Researcher: The binder, an antibody Fv, covers a helix, several strands and a loop on a DUF1659 domain-containing protein from Synergistales. Numbering is sequential along each chain.

The target sequence: MASYIPVQSRLNIRVQVGTDAEGKPVLANLNIRDIDPAATAEAIASVTQAIGSLLAYPVVDTYKIDTDELDTAA

The starting design: VH: EVQLQQSGPELVKPGASVKMSCKASGYTSLFGSMHWVKQKPGQGLEWIGYIIPLVGYTKYNEKFKGKATLTSDKSSSTAYMELSSLTSEDSAVYYCARSARDDYWGQGTLVTVSA VL: DIVMTQSPATLSVTPGDRVSLSCRASQSIDVYLHWYRQKSHESPRLLIKYAKRLESGIPSRFSGSGSGSDFTLSINSVEPEDVGVYYCQNRYRAPYTFGSGTKLEIK

Folding the sequences together gives this model.
């Protein structure tokens, strides 16, 4: 049976840093590398909230980005 | 290189509490988890729980709720574990282990509960 | 809780032997299984993470296989320094339980 073997995981947290002339949000991307591939959504939410508080910018959304190796030898 | 430095051995009386520390040095992930593991003399490993020191998020093994309390100092990224209402069953070596990109273990803190 | 069952409890071997240590999870943990070795009077040391990925600095004679609920740690030619207790650990979900260990001895 094939499986995905974790290689690396990271967070991409987007924060609103301003507003353009048309009223559209201006976003910045924050990348936090080397997070636990098995991290729970609750742990990720806690980290996201802490980052938003440190930067004093509202968090718009957060993505967990996983890189896996496909292992077909199972 | 990352090193985990644990506080020194503790000799304590039944019914007391003990608080031990684990400090990472060197480069590590800011949001890595610090795990705590119990090992009684000559026995296997028991997972206690983890904390993410920078934010204070915790997850416990239900078996250790009420016995162990995990905290952190966000400014120093130091993790702490307090054991309460000590009995002889709490006599063990307690390890901290950082689990993120790499896996690192402290040297252990020996707790001896003696009347 | 996910129960991790290791066998055998003790394995006595001669240097150069190929050995396999078994770890079975009470339910599927996908590949979220780590292997550790603990030498006498030392902290545990991670050998293999996610069932198959050899940790940096670990000799290539160590290998891991399996997924789901059945896992194997193999040493293709045991050396005297491999003496110790080997633990598997569930890393799929908390509590991150360990197996009871396999003690590897030299005859």
């Amino acid at each position: 049976m094939a499986s995905y073997i974790p290689v690396q995981s990271r967070l991409n947290i987007r924060v609103q840093v301003g507003t353009d002339a048309e009223g559209k949000p201006v976003l910045a991307n924050l990348n936090i590398r080397d997070i636990d591939p098995a991290a729970t959504a609750e742990a990720i939410a806690s980290v996201t909230q802490a980052i938003g508080s440190l930067l004093a910018y509202p968090v718009v959304d957060t993505y967990k980005i996983d890189t896996d190796e496909l292992d077909t030898a199972a | 290189e990352v090193q985990l430095q644990q506080s020194g051995p503790e000799l304590v009386k039944p019914g007391a509490s003990v608080k031990m520390s684990c400090k990472a040095s060197g480069y590590t992930s800011l949001f890595g988890s610090m795990h705590w593991v119990k090992q009684k003399p000559g026995q296997g490993l028991e997972w206690i729980g983890y904390i993410i020191p920078l934010v204070g998020y915790t997850k416990y093994n239900e078996k250790f709720k009420g016995k162990a309390t995990l905290t952190s100092d966000k400014s120093s990224s130091t993790a702490y574990m307090e054991l309460s209402s000590l009995t002889s069953e709490d006599s063990a070596v307690y390890y901290c282990a950082r689990s993120a990109r790499d896996d690192y273990w402290g040297q252990g803190t020996l707790v001896t509960v003696s009347a | 809780d996910i129960v991790m069952t290791q066998s055998p409890a003790t394995l006595s071997v001669t240097p150069g032997d190929r050995v396999s240590l078994s770890c079975r999870a009470s339910q599927s943990i996908d590949v979220y299984l780590h292997w550790y070795r603990q030498k006498s009077h030392e902290s545990p040391r991670l050998l293999i993470k996610y069932a198959k990925r050899l940790e940096s600095g670990i000799p290539s004679r160590f290998s891991g296989s399996g997924s789901g609920s059945d896992f194997t740690l193999s040493i293709n030619s045991v050396e005297p320094e491999d003496v110790g207790v080997y633990y598997c650990q569930n890393r799929y979900r908390a509590p991150y339980t360990f197996g009871s260990g396999t003690k590897l001895e030299i005859k």

Modeller: VH lies against the target's helix around Ala43 to Ala50 and reaches Ile32 and Asp34. VL covers the strand at Ile5 to Val7, the loop at Pro37 and Ala38, and the acidic Glu69 and Asp71. All structures and outcomes here are model predictions, untested by experiment.

Researcher: VL Tyr32, in CDR-L1, rests on target Pro6 and Ala38. Is p.Tyr32Met tolerated without loss of predicted affinity?

Modeller: Yes, it is about unchanged. Methionine keeps Ala38 and gives up Pro6, so that ring contact seems dispensable. The starting design remains the incumbent, the best so far, on which each mutant is built.

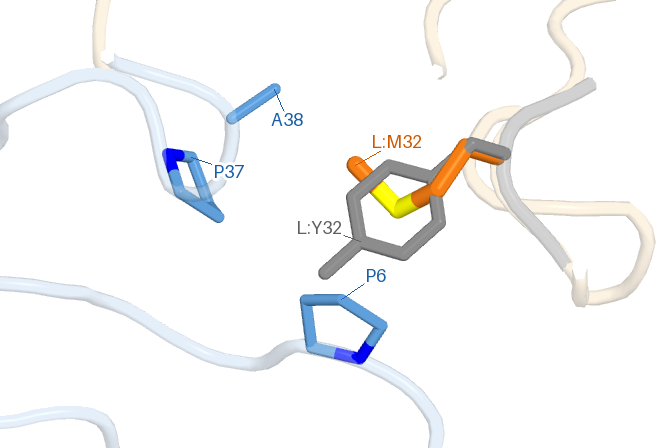
VL p.Tyr32Met near target Pro6, Pro37 and Ala38, with the old side chain gray, the new one orange and target residues blue. Only one of the repeated predictions is pictured each time, with dashes for its possible hydrogen bonds; the discussion ignores those that don't recur across predictions.

Researcher: VH Ser29, in CDR-H1, only grazes target Arg33 and Asp34. Assume p.Ser29Phe were introduced. Is binding predicted to drop?

Modeller: Yes, it is, so serine stays. The mutant has no reliable placement on the target. The large ring may disturb the loop, but there are no trustworthy contacts to confirm that.

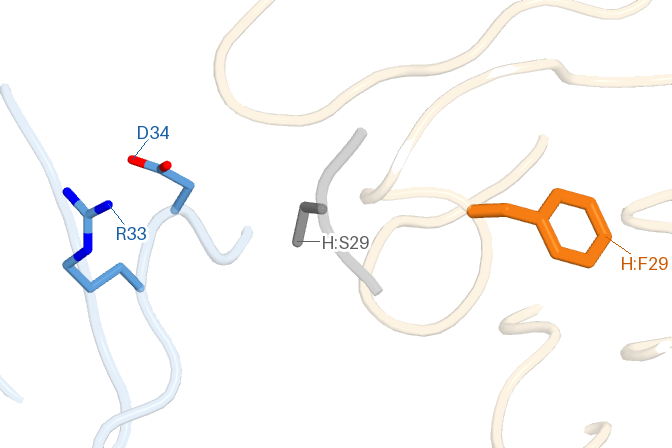
VH p.Ser29Phe, laid onto the earlier pose, near target Arg33 and Asp34.

Researcher: VL Val31, in CDR-L1, sits against target Ile5. My colleague expects p.Val31Tyr to bind more poorly than the incumbent. Do the predictions agree?

Modeller: They do, and valine stays. Tyrosine keeps Ile5 and even adds hydrogen bonds to target Ser3 and Asp71. Those bonds may not repay the cost of fitting a bulky ring and displacing water.

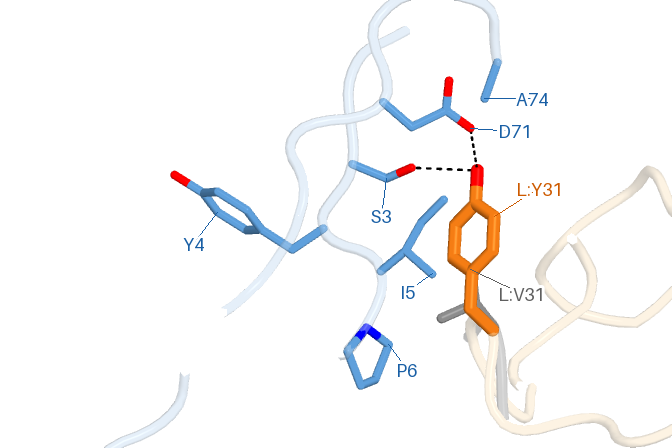
VL p.Val31Tyr near target Ser3, Ile5 and Asp71.

Researcher: VL Tyr50, in CDR-L2, lies against target Pro6 and Pro37. Is p.Tyr50Gly tolerated?

Modeller: No, predicted affinity falls sharply, and the binding mode becomes uncertain. Aromatic rings stack well on prolines, and glycine presumably leaves both without that partner.

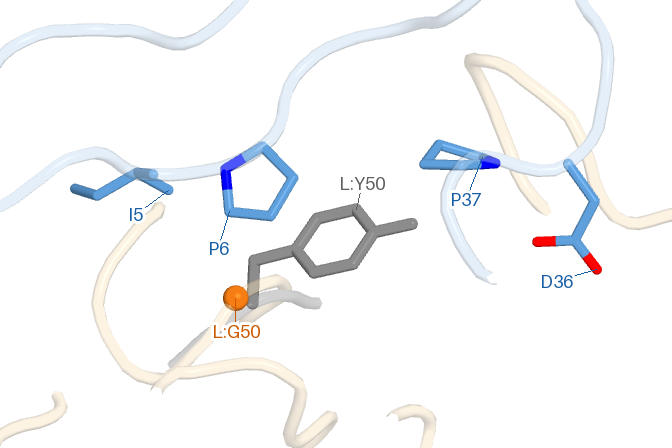
VL p.Tyr50Gly near target Pro6 and Pro37.

Researcher: Assume VL p.Tyr50Leu were introduced between those same prolines. Is binding predicted to drop?

Modeller: Yes, steeply, again with no dependable pose. Leucine is hydrophobic but has no flat face, which suggests that shape matters here. Tyrosine stays.

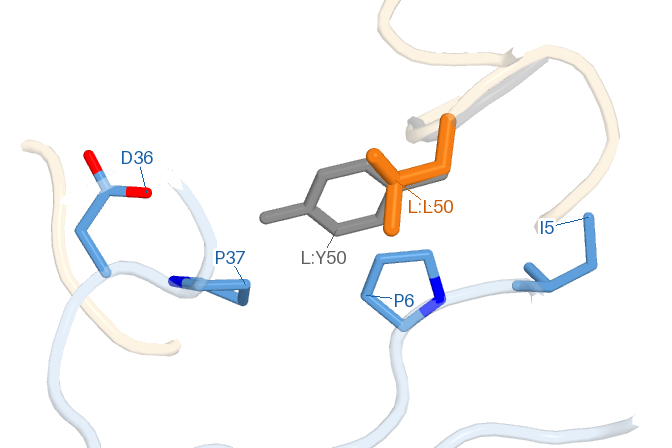
VL p.Tyr50Leu, laid onto the earlier pose, near target Pro6 and Pro37.

Researcher: VH Val55, in CDR-H2, touches Ala50 on the target helix. Is my colleague right that p.Val55Ser binds more poorly?

Modeller: No, it is predicted to bind more strongly and becomes the incumbent. Serine nestles against target Ser46 and hydrogen-bonds to it. VH Ile52 gains target Ala43 and Val47, and VH Leu54 gains Ile51. The smaller residue probably lets the whole loop settle against the helix.

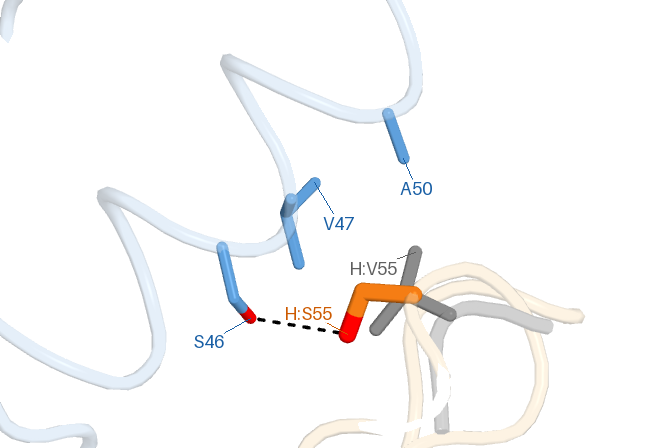
VH p.Val55Ser near target Ser46, Val47 and Ala50.

Researcher: In this incumbent, VH Ser29 has no lasting contact with the target. Is p.Ser29Thr tolerated?

Modeller: Yes, with predicted affinity about level, so the incumbent stands. Threonine makes no lasting contact either. The position seems to accept a small polar residue without contributing directly.

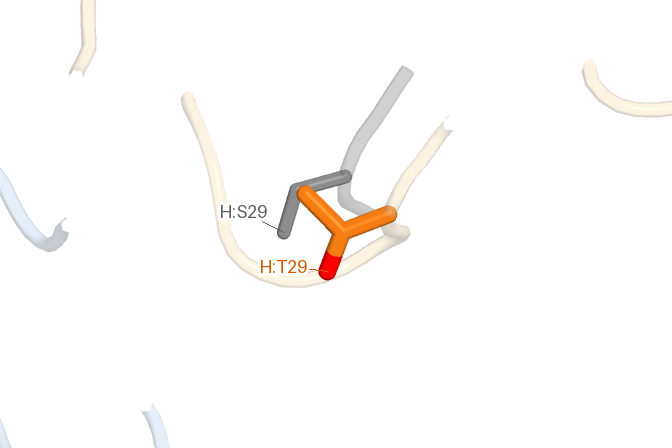
VH p.Ser29Thr, with no target residue close enough to be drawn.

Researcher: Assume VL p.Val31Leu were introduced, where valine meets target Ile5. Is binding predicted to drop?

Modeller: Yes, and valine stays. Leucine still touches Ile5, so the contacts don't explain the loss. Since tyrosine also does worse, I infer that a compact side chain fits best.

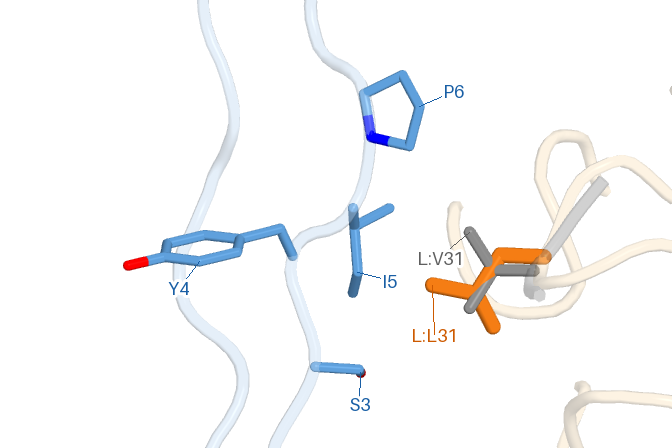
VL p.Val31Leu near target Ile5 and Pro6.

Researcher: VH Leu54, in CDR-H2, leans on target Ala50 and Ile51. My colleague thinks p.Leu54Thr weakens binding. What is your opinion?

Modeller: The prediction supports your colleague, so leucine stays. Threonine loses Ile51 and only brushes Ala50. It is probably too short and polar to cover this hydrophobic patch.

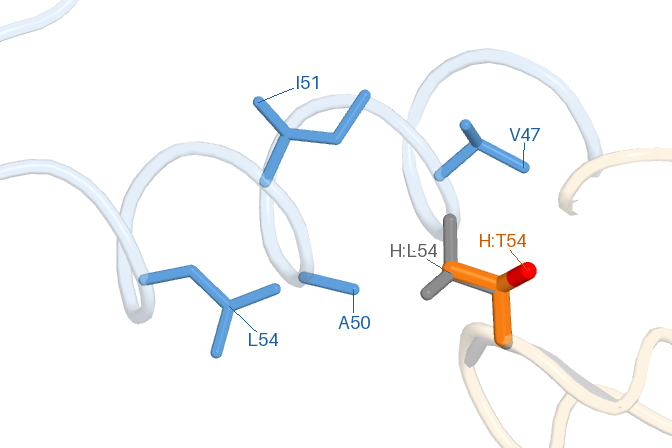
VH p.Leu54Thr near target Val47, Ala50 and Ile51.

Researcher: Is VL p.Tyr50Lys tolerated, replacing the ring on target Pro6 and Pro37?

Modeller: No, much of the predicted affinity is lost, and tyrosine stays. Lysine touches both prolines and hydrogen-bonds to the Pro37 backbone, but brings its positive charge near target Lys64. VL Lys52 gains a hydrogen bond to target Ser3 yet stops packing on Asp71, while VL Val31 loses Ile5 and VL Tyr32 loses Pro6. Repulsion probably compounds the absence of the ring.

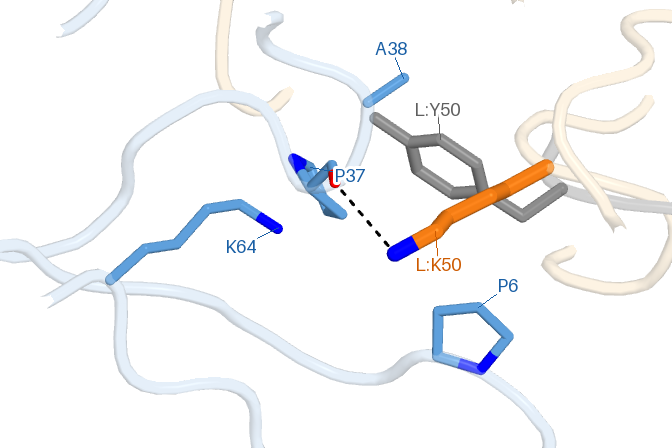
VL p.Tyr50Lys, with the old binder laid onto the new pose, near target Pro6, Pro37 and Lys64.

Researcher: Assume VH p.Leu54Pro were introduced, where leucine covers target Ala50 and Ile51. Is binding predicted to drop?

Modeller: Yes, by a wide margin, so leucine stays. Proline scarcely reaches Ala50, and VH Ile52 loses target Val47. Like threonine it lacks reach, and its constrained backbone may also distort the loop.

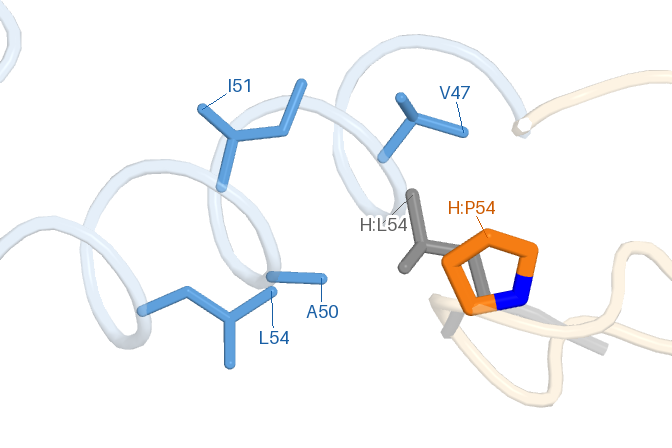
VH p.Leu54Pro near target Val47, Ala50 and Ile51.

Researcher: VH Ser55 touches and hydrogen-bonds to target Ser46. Does p.Ser55Ile bind more poorly, as my colleague suspects?

Modeller: Yes, it is predicted to, and serine stays. Isoleucine trades Ser46 for target Val47 and Ala50. VL Tyr32 picks up Pro37, but VH Ile52 and Leu54 lose the helix contacts that came with serine. Like valine, it seems to prop the loop away.

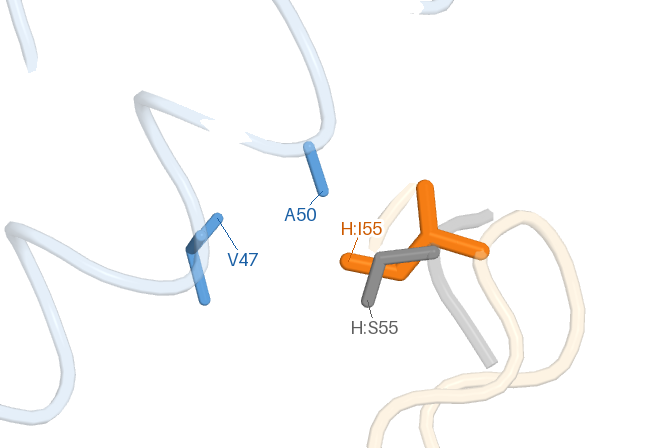
VH p.Ser55Ile, with the old binder laid onto the new pose, near target Val47 and Ala50.

Researcher: VH Gly32, in CDR-H1, makes no persistent contact with the target. Is p.Gly32Trp tolerated?

Modeller: Yes, and predicted affinity even improves, making this the incumbent. Tryptophan meets target Leu11, Ile35, Asp36, Ala39 and Val47, and VL Tyr32 gains Pro37. The broad ring apparently fills a largely hydrophobic hollow between strand, loop and helix that glycine leaves empty.

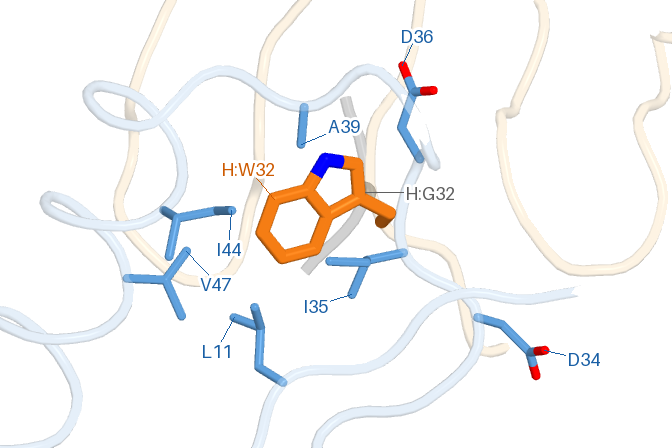
VH p.Gly32Trp near target Leu11, Ile35, Asp36, Ala39 and Val47.

Researcher: Assume VL p.Tyr50Ile were introduced into this incumbent, where tyrosine still spans target Pro6 and Pro37. Is binding predicted to drop?

Modeller: Yes, heavily, so tyrosine stays. Isoleucine keeps only Pro6, which VL Val31 now also touches. A branched chain seems unable to bridge the prolines as the ring does.

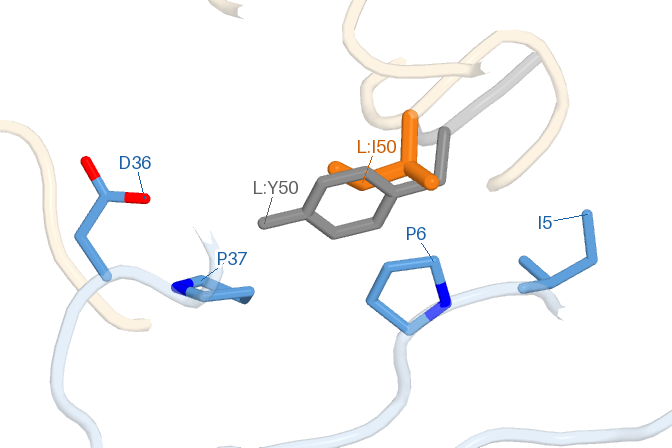
VL p.Tyr50Ile near target Pro6 and Pro37.

Researcher: VH Ser55 now touches target Val47 as well as bonding to Ser46. Is my colleague right that p.Ser55Thr binds more poorly?

Modeller: Yes, far more poorly in the prediction, and serine stays. Threonine preserves those contacts, but VH Tyr57 loses a hydrogen bond to target Glu42. That hardly explains so large a drop. Valine, isoleucine and threonine all branch at the beta carbon, so I suspect the branch fits badly, even with a hydroxyl present.

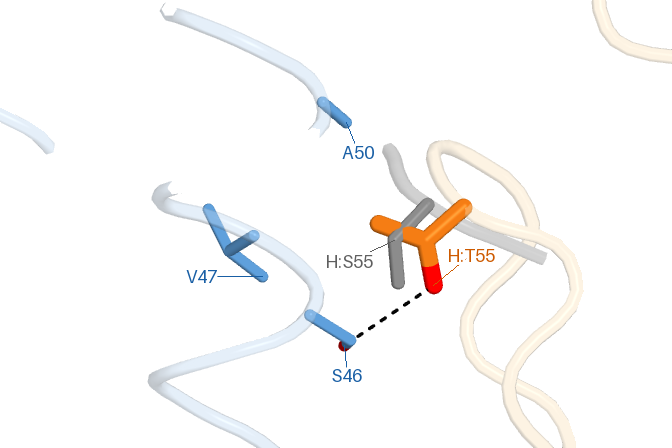
VH p.Ser55Thr near target Ser46, Val47 and Ala50.

Researcher: Which design is best overall?

Modeller: The one carrying VH p.Gly32Trp/p.Val55Ser, with VL unchanged. It is predicted to bind far better than the starting design, and its interface is modelled with confidence.

Its sequence: VH: EVQLQQSGPELVKPGASVKMSCKASGYTSLFWSMHWVKQKPGQGLEWIGYIIPLSGYTKYNEKFKGKATLTSDKSSSTAYMELSSLTSEDSAVYYCARSARDDYWGQGTLVTVSA VL: DIVMTQSPATLSVTPGDRVSLSCRASQSIDVYLHWYRQKSHESPRLLIKYAKRLESGIPSRFSGSGSGSDFTLSINSVEPEDVGVYYCQNRYRAPYTFGSGTKLEIK

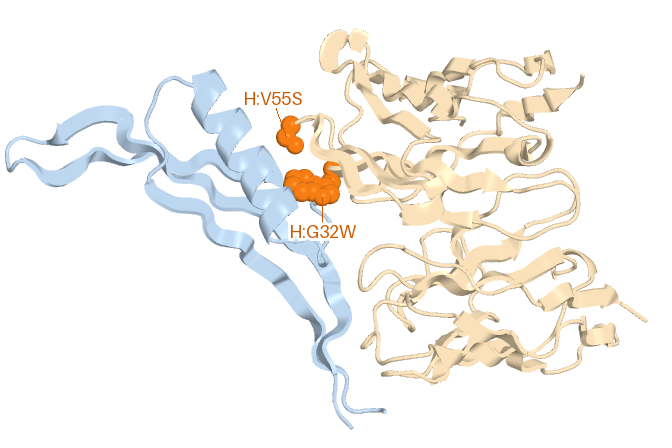
The final complex, with the target pale blue, the binder pale orange and the side chains that differ from the start as orange spheres.

Researcher: What does this target want from a binder?

Modeller: In VH, the predictions favor a large aromatic at 32 for the hollow by target Leu11, Ile35 and Val47, and a small, unbranched serine at 55 to bond with Ser46. They favor leucine's hydrophobic reach at 54, which in the final model meets target Ile32. VH Ile52 and Tyr57 also hold the helix.

In VL, they favor tyrosine at 50 across target Pro6 and Pro37, though no other aromatic is compared, and a compact valine at 31 against Ile5. VL Lys52, Arg53 and Arg91 form salt bridges with target Asp71, Glu69 and Asp36 respectively, but no mutant probes their worth. VL 32 accepts methionine, and VH 29 accepts threonine.

The predictions argue against removing the ring at VL 50, bulk at VL 31 or VH 29, short residues or proline at VH 54, and beta branching at VH 55. On this surface, close fit appears to matter more than an added hydrogen bond.